The target is a DUF5082 domain-containing protein from Agrilactobacillus.

Target sequence: MNKIQQKAVRYAQMINGLVQNLEDNQSDLNGDFEKLKKAVETDTVADIPSDDYWAIQEHFQRGTDSYKDQLNKLKKTPAPARVAGTQFNLVSAYQDFVDGCQAMVDSMQDNRTISKSAFAAAEKAQDEASEKISKYIQKLTQLM

Starting nanobody, numbered sequentially along the chain: EVQLVESGGGLVQAGGSLRLSCVASGITFNDLWLAWYRQPPGNERDWVATIVGEYTVEADSVKGRFTVSRDNAKNTLYLQMNSLEPEDTATYYCWDALRWIWGQGTLVTVSS

Backbone model:
Amino acid sequence: MNKIQQKAVRYAQMINGLVQNLEDNQSDLNGDFEKLKKAVETDTVADIPSDDYWAIQEHFQRGTDSYKDQLNKLKKTPAPARVAGTQFNLVSAYQDFVDGCQAMVDSMQDNRTISKSAFAAAEKAQDEASEKISKYIQKLTQLM
Amino acid sequence: EVQLVESGGGLVQAGGSLRLSCVASGITFNDLWLAWYRQPPGNERDWVATIVGEYTVEADSVKGRFTVSRDNAKNTLYLQMNSLEPEDTATYYCWDALRWIWGQGTLVTVSS
Repeated sequence: MNKIQQKAVRYAQMINGLVQNLEDNQSDLNGDFEKLKKAVETDTVADIPSDDYWAIQEHFQRGTDSYKDQLNKLKKTPAPARVAGTQFNLVSAYQDFVDGCQAMVDSMQDNRTISKSAFAAAEKAQDEASEKISKYIQKLTQLM
Repeated sequence: EVQLVESGGGLVQAGGSLRLSCVASGITFNDLWLAWYRQPPGNERDWVATIVGEYTVEADSVKGRFTVSRDNAKNTLYLQMNSLEPEDTATYYCWDALRWIWGQGTLVTVSS
């Protein structure tokens, strides 16, 4: 395997890990996210037991930190020349996703209330970034 | 040793369907970057479809007609090919981007 192929393999391995991290964390966090979203939408956040509220917040923070670690790997892995532009765009979209995830955690207040507008804005930011991430991953697969 | 083996090619009438399989040995398929390529007679190898995790994408020329999927329990990548056209005639290859490994190919011939 020549040096160009080796670089492409290492980059593909990093992207595969990034995709696995996205899918695993989405699966892991989804139950708590749906519980919290329903409570926000029905104005029943106060009905969530205190221990459950803090457990959800910590769970979201762990997921966000996992995404932050993966973003650092994405930034540090040299990309093949043919995908350099797509790599740049993926980094930007992934950063927006991480910021949206952190904003979601930050919407959960110390007094066990959630700003409905902050929660909605954080969810929108995550969703928009996720669409871009999907688009750029698909483009990477075409160009590789 | 890691190997990819394609099967399911053959002769089919235009408008027909085929399902190609690519079976991996010596590895586990979980969360692989896998792709289908095709090489029409006398032409260069063209990208057809890719799967990475749950993300799939098909080339514009086959979108809506071809679907890539996988079954990790069987270490098998699939290409479902519907509404086949004579222009789809090619040798079809599977590819593992993580290891830079090609299969041997399976010939698909679509007659008028």

All structures and outcomes here are computed predictions about the binding interface, not measurements.

## Mutant 1: W33T+V57Q

The binder's W33, in CDR1, lies against target A12, I15, L140, T141 and M144, while V57, in CDR2, touches target Q138. When it comes to W33T+V57Q, predicted binding gets far worse, and the mutant cannot be placed reliably on the target. Threonine is probably too small to cover the mostly nonpolar patch under tryptophan, though V57Q may share the blame.

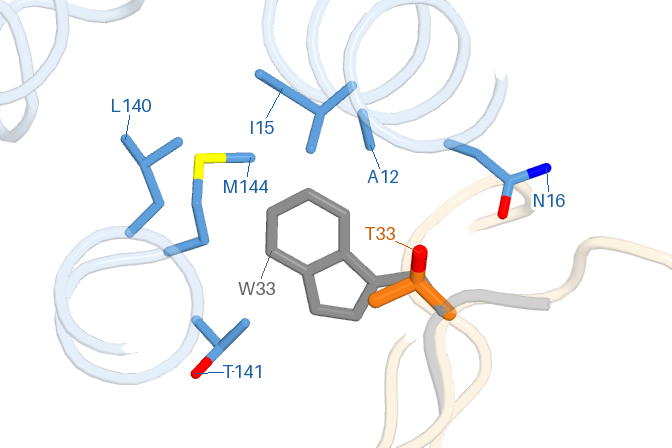
W33T, laid onto the earlier pose near target A12, I15 and M144, with the old side chain gray, the new one orange and target residues blue. These views use one predicted model apiece and draw its polar contacts as dashes; the discussion ignores those that don't recur across predictions.

## Mutant 2: T56I+L98I

T56 in CDR2 only grazes target Q138, whereas L98 in CDR3 rests on target A12, Q13 and N16. The T56I+L98I changes seem to hurt predicted binding relative to the start. I56 makes no lasting contact, and I98 keeps leucine's neighbours. Isoleucine branches closer to the backbone and may fit less comfortably, but the contacts do not explain the loss.

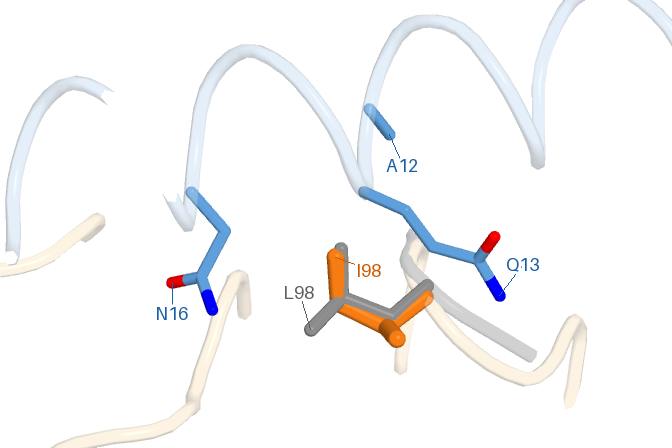
L98I beside target A12, Q13 and N16.

## Mutant 3: Y55F+L98M

Y55 in CDR2 touches target V19, S134 and I137, and L98 meets target A12, Q13 and N16. The computed outcome for Y55F+L98M, compared with the starting design, is a loss.

F55 trades target V19 for Q138, while M98 keeps its neighbours and adds a backbone hydrogen bond to Q13. Binder Y37 also bonds to the backbone of target M144, and binder V52 reaches N16. Extra contacts evidently do not guarantee a better design.

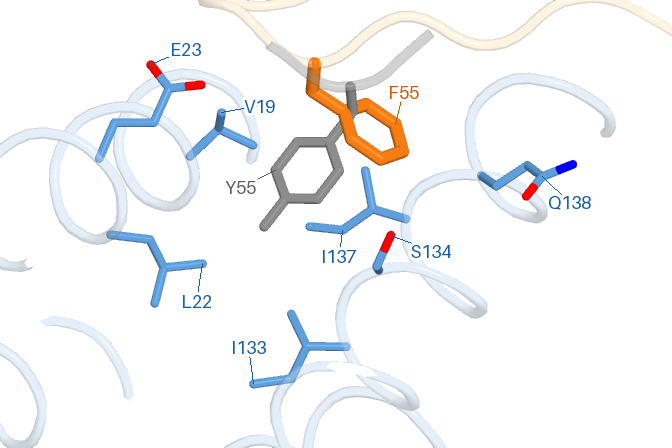
Y55F among target V19, S134, I137 and Q138.

## Mutant 4: E54S+R99L

E54 in CDR2 makes a backbone hydrogen bond to target E23, which puts two negative side chains close together. R99 in CDR3 has no consistent contact. For E54S+R99L, the predicted call is far better, and this becomes the best design so far.

S54 keeps the backbone bond and adds another hydrogen bond to E23. Binder L32 gains target V19, and binder T56 forms a backbone bond to Q138. Replacing a repelling charge with a small hydrogen-bond donor is the likely reason. L99 stays off the target, though it could help indirectly.

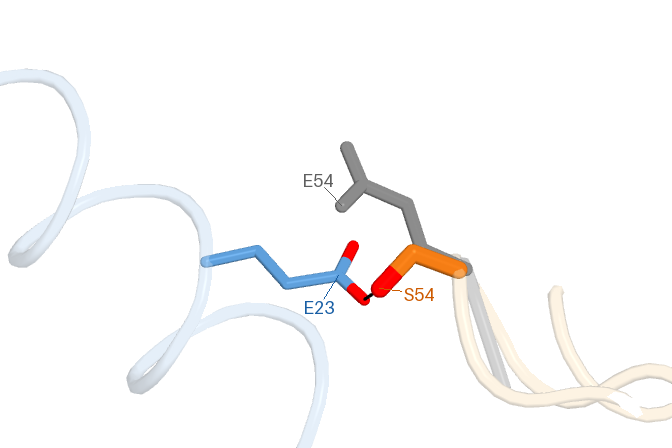
E54S next to target E23.

## Mutant 5: W33F+Y55F

W33 covers target A12, I15, L140, T141 and M144, and Y55 lies on target V19, S134 and I137. There is reason to expect that W33F+Y55F makes binding much weaker than in the best design so far.

F55 keeps its partners, but F33 no longer reaches L140, and neighbouring binder L32 loses its hold on target N16 and V19. The smaller ring at 33 may leave CDR1 poorly seated, although the two changes cannot be separated.

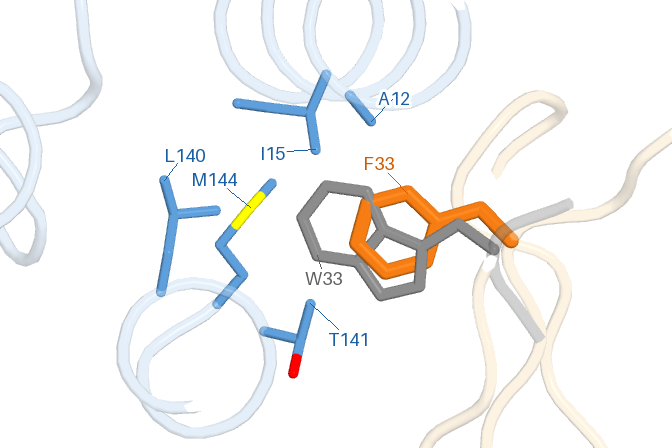
W33F against target A12, I15, L140, T141 and M144.

## Mutant 6: A97G+L98G

In CDR3, A97 brushes target V9 and A12, while L98 sits on target A12, Q13 and N16. Given A97G+L98G, modelled binding drops sharply, and no dependable bound arrangement emerges. Adjacent glycines remove side-chain packing and give the backbone more freedom, so the loop probably loses both contact surface and shape.

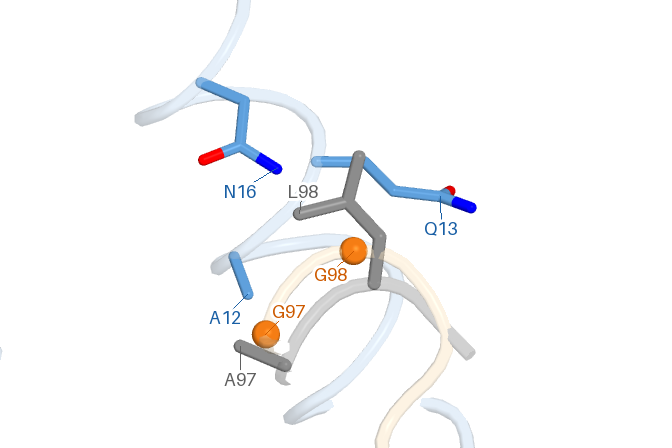
A97G and L98G near target A12, Q13 and N16.

## Mutant 7: Y55F+T56S

Y55 contacts target V19, S134 and I137, and the backbone of T56 bonds to target Q138. When it comes to Y55F+T56S, predicted binding gets much worse. The binder's position becomes uncertain, leaving no contacts to interpret. Only a hydroxyl and a methyl group are removed, which suggests that this stretch of CDR2 can be sensitive to small changes.

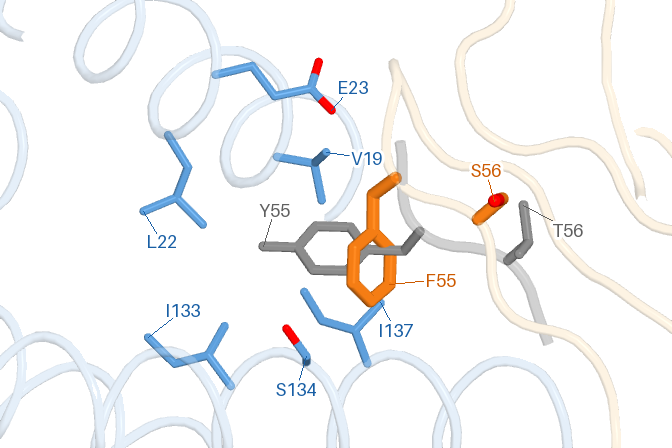
Y55F and T56S near target V19, E23, S134 and I137.

## Mutant 8: Y55F+V57A

Y55, on target V19, S134 and I137, now changes along with V57, which leans on target Q138. The Y55F+V57A changes seem to do little to predicted binding, and neither is kept. Both new residues retain the old contacts. Alanine appears sufficient beside Q138, and the tyrosine hydroxyl looks dispensable in this pairing, unless the two effects cancel.

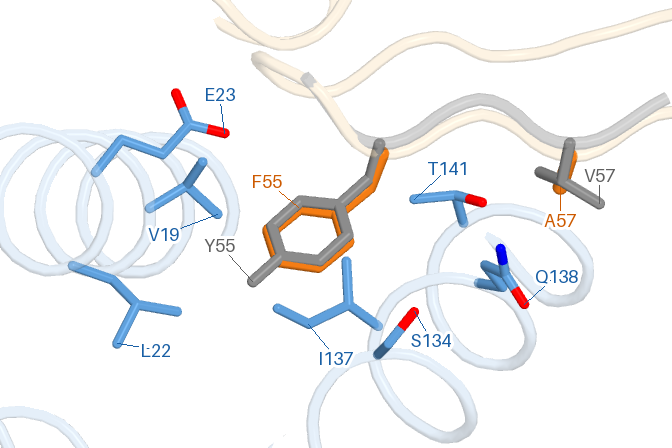
Y55F and V57A beside target V19, S134, I137 and Q138.

## Mutant 9: W33L+W100Y

W33 spans the target patch from A12 and I15 to L140, T141 and M144, and W100 in CDR3 lies along target Q5, A8 and V9. The computed outcome for W33L+W100Y, against the best design so far, is a large loss, with no trustworthy complex.

Threonine, phenylalanine and leucine at 33 have now all accompanied large losses. Each came with a second change, but together they suggest that this patch needs tryptophan's broad ring system.

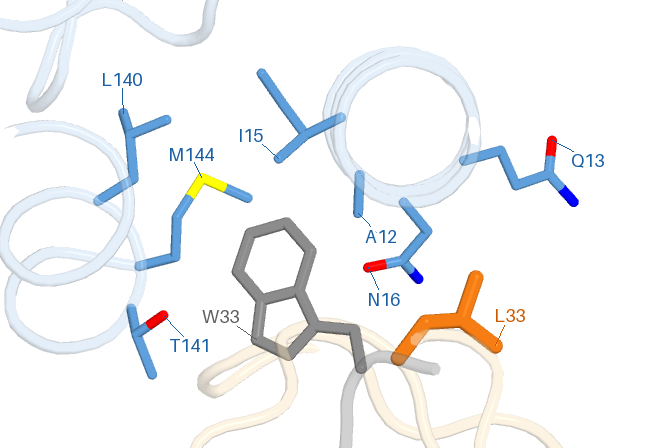
W33L facing target A12, I15, L140, T141 and M144.

## Mutant 10: V52I+Y55F

V52 in CDR2 touches target V19, as does Y55, which also meets target S134 and I137. For V52I+Y55F, the predicted call is worse. I52 extends to target I137 and T141 and F55 keeps its neighbours, but binder T56 loses its backbone bond to Q138. The loop may shift to accommodate the pair, and it is unclear which change is costly.

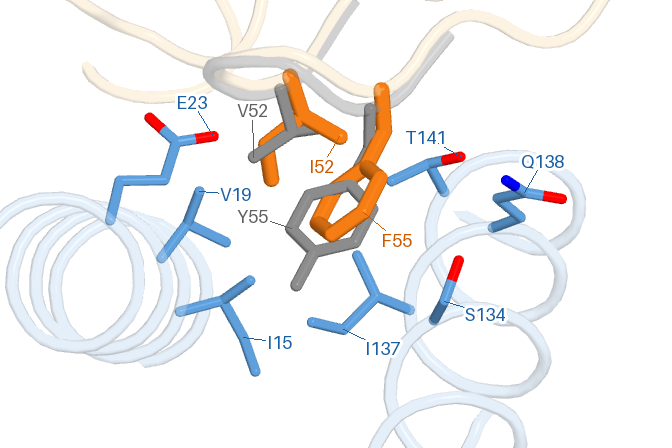
V52I and Y55F among target V19, S134, I137 and T141.

## Mutant 11: Y55F+A97Y

Y55 rests on target V19, S134 and I137, while A97 in CDR3 only skims target V9 and A12. There is reason to expect that Y55F+A97Y makes binding weaker. F55 has the same partners as before, and Y97 settles against target M144. These contacts offer no clear cause for the loss.

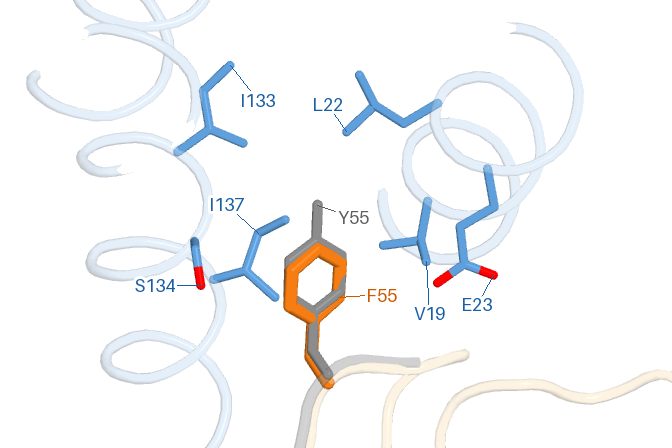
Y55F near target V19, E23, S134 and I137.

## Mutant 12: L32M+L98T

L32 in CDR1 touches target N16, V19 and Q20, with a backbone hydrogen bond to N16. L98 covers target A12, Q13 and N16. Given L32M+L98T, modelled binding drops.

M32 hardly reaches N16, and T98 loses it while gaining a backbone bond to Q13. The bond from binder T56 to Q138 also disappears. Thinner packing around target N16, from both loops at once, is a plausible cause.

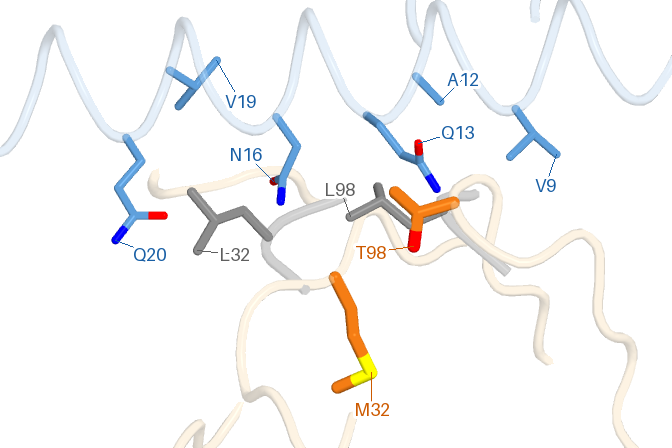
L32M and L98T around target A12, Q13, N16, V19 and Q20.

## Mutant 13: L32G+V52I

L32 bonds to target N16 and touches N16, V19 and Q20, and V52 also meets target V19. When it comes to L32G+V52I, predicted binding gets better, and both changes are carried forward.

G32 only brushes N16, but I52 now covers N16 and V19, and the backbone of binder W33 bonds to N16. Binder Y55 exchanges its packing against V19 and S134 for hydrogen bonds to target E23 and the S134 backbone. Glycine may make room for isoleucine, which would explain why V52I fares differently here than in mutant 10. T56 again loses its bond to Q138, so that bond appears inessential.

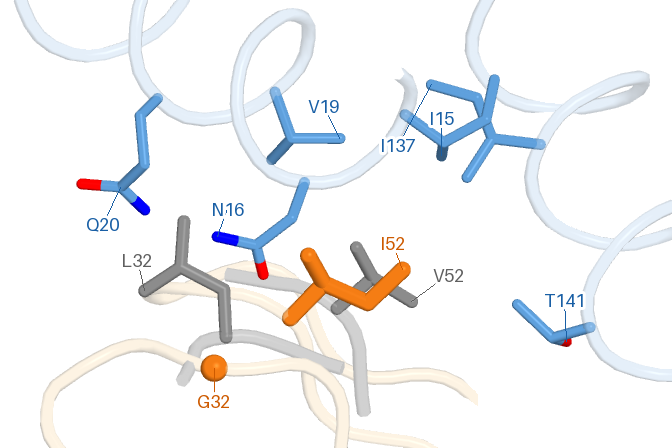
L32G and V52I near target I15, N16, V19 and Q20.

## Mutant 14: I52W+L98K

I52 sits on target N16 and V19, and L98 on target A12, Q13 and N16. The I52W+L98K changes seem to hurt predicted binding. The binder adopts a different pose, with W52 against target A8, V9, A12 and M144 and the K98 backbone bonded to Q138. The original arrangement probably cannot accommodate the bulky ring, the new charge, or both.

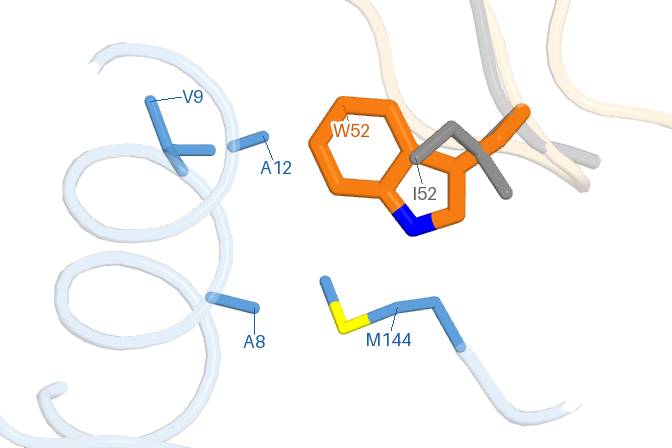
I52W beside target A8, V9, A12 and M144, with the old binder laid onto the new pose.

## Mutant 15: G53V+V57Y

In CDR2, G53 lightly touches target Q20 and E23, and V57 contacts target Q138. The computed outcome for G53V+V57Y, against the best design so far, is a gain, and both changes are kept.

V53 lies against target V19, Q20 and E23, and Y57 reaches I137 as well as Q138. Binder D31 gains a backbone bond to N16, while Y55 returns to V19, giving up I137 and its bonds to E23 and S134. The larger side chains likely fill unused space, though their separate contributions are unknown.

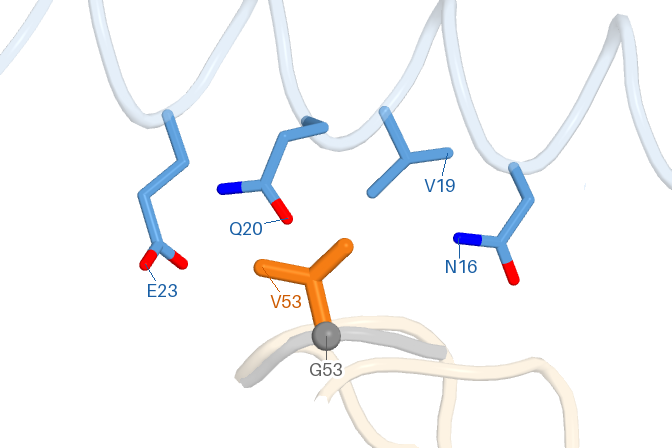
G53V against target N16, V19, Q20 and E23.

## Mutant 16: Y57A+W100D

Y57 covers target I137 and Q138, and W100 lies on target Q5, A8 and V9. Given Y57A+W100D, modelled binding stays about level, so the best design so far stands.

A57 retains Q138, and D100 hydrogen-bonds to Q5. Binder Y55 leaves V19 and recovers I137 and its bonds to E23 and S134. These contacts may offset the lost aromatic packing, suggesting that neither ring is indispensable.

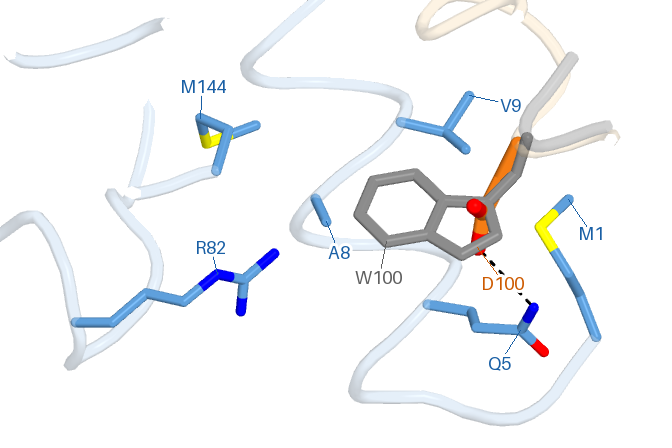
W100D near target Q5, A8, V9 and R82.

## Mutant 17: I52Y+V53T

I52 touches target N16 and V19, and V53 touches target V19, Q20 and E23. For I52Y+V53T, the predicted call is far worse, and the binder finds no convincing placement. As with tryptophan, an aromatic ring at 52 may be too large. Threonine at 53 keeps valine's shape but could add a penalty by bringing a hydroxyl near nonpolar V19.

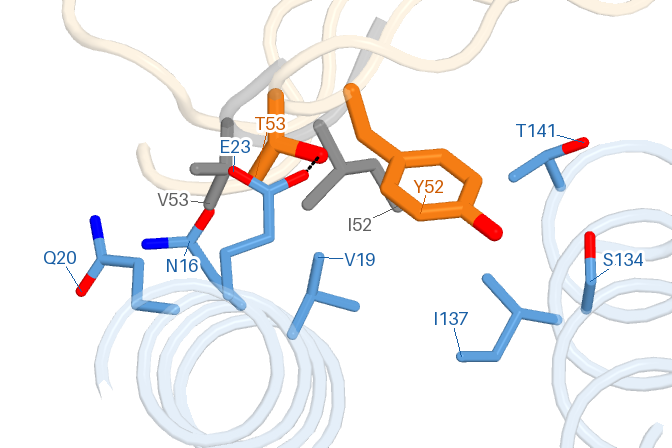
I52Y and V53T near target N16, V19, Q20 and E23.

## What this target wants

The best design overall is mutant 15, which carries L32G+V52I+G53V+E54S+V57Y+R99L. It is predicted to bind far better than the start, and its interface is modelled with confidence.

Final sequence: EVQLVESGGGLVQAGGSLRLSCVASGITFNDGWLAWYRQPPGNERDWVATIIVSYTYEADSVKGRFTVSRDNAKNTLYLQMNSLEPEDTATYYCWDALLWIWGQGTLVTVSS

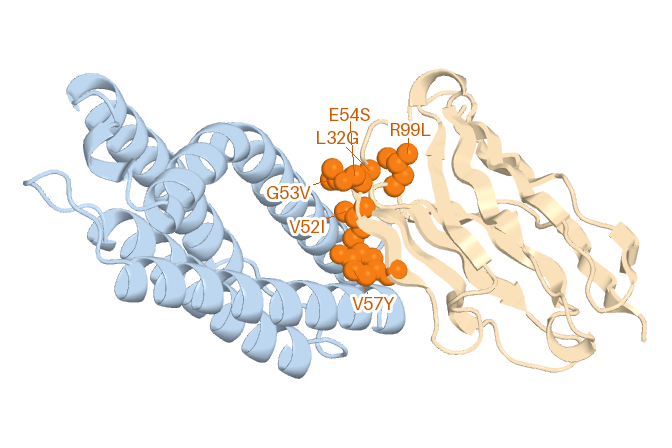
The whole final complex, with the target pale blue, the binder pale orange and side chains that differ from the start as orange spheres.

The predictions favor a binder that bridges two helical stretches of the target, Q5 to E23 and I137 to Q142, along with nearby M144. Tryptophan at 33 reaches across both, and every mutant replacing it fares far worse. Leucine at 98 suits target A12, Q13 and N16, and all its replacements accompany losses. Binder W47, T50 and W95 add support between target Q138 and M144.

In CDR2, the predictions favor medium-sized nonpolar side chains around target V19: isoleucine at 52, paired with glycine at 32, and valine at 53. Position 54 does best with a small, neutral hydrogen-bond donor facing target E23. Tyrosine is the safer choice at 55, since no mutant with phenylalanine improves. Positions 57 and 100 are aromatic in the final design but appear more tolerant.

The predictions argue against a negative charge beside target E23, a smaller residue at 33, an aromatic ring at 52, and glycines at both 97 and 98. Because every change comes in a pair, these preferences remain inferences and may depend on the neighbouring residues.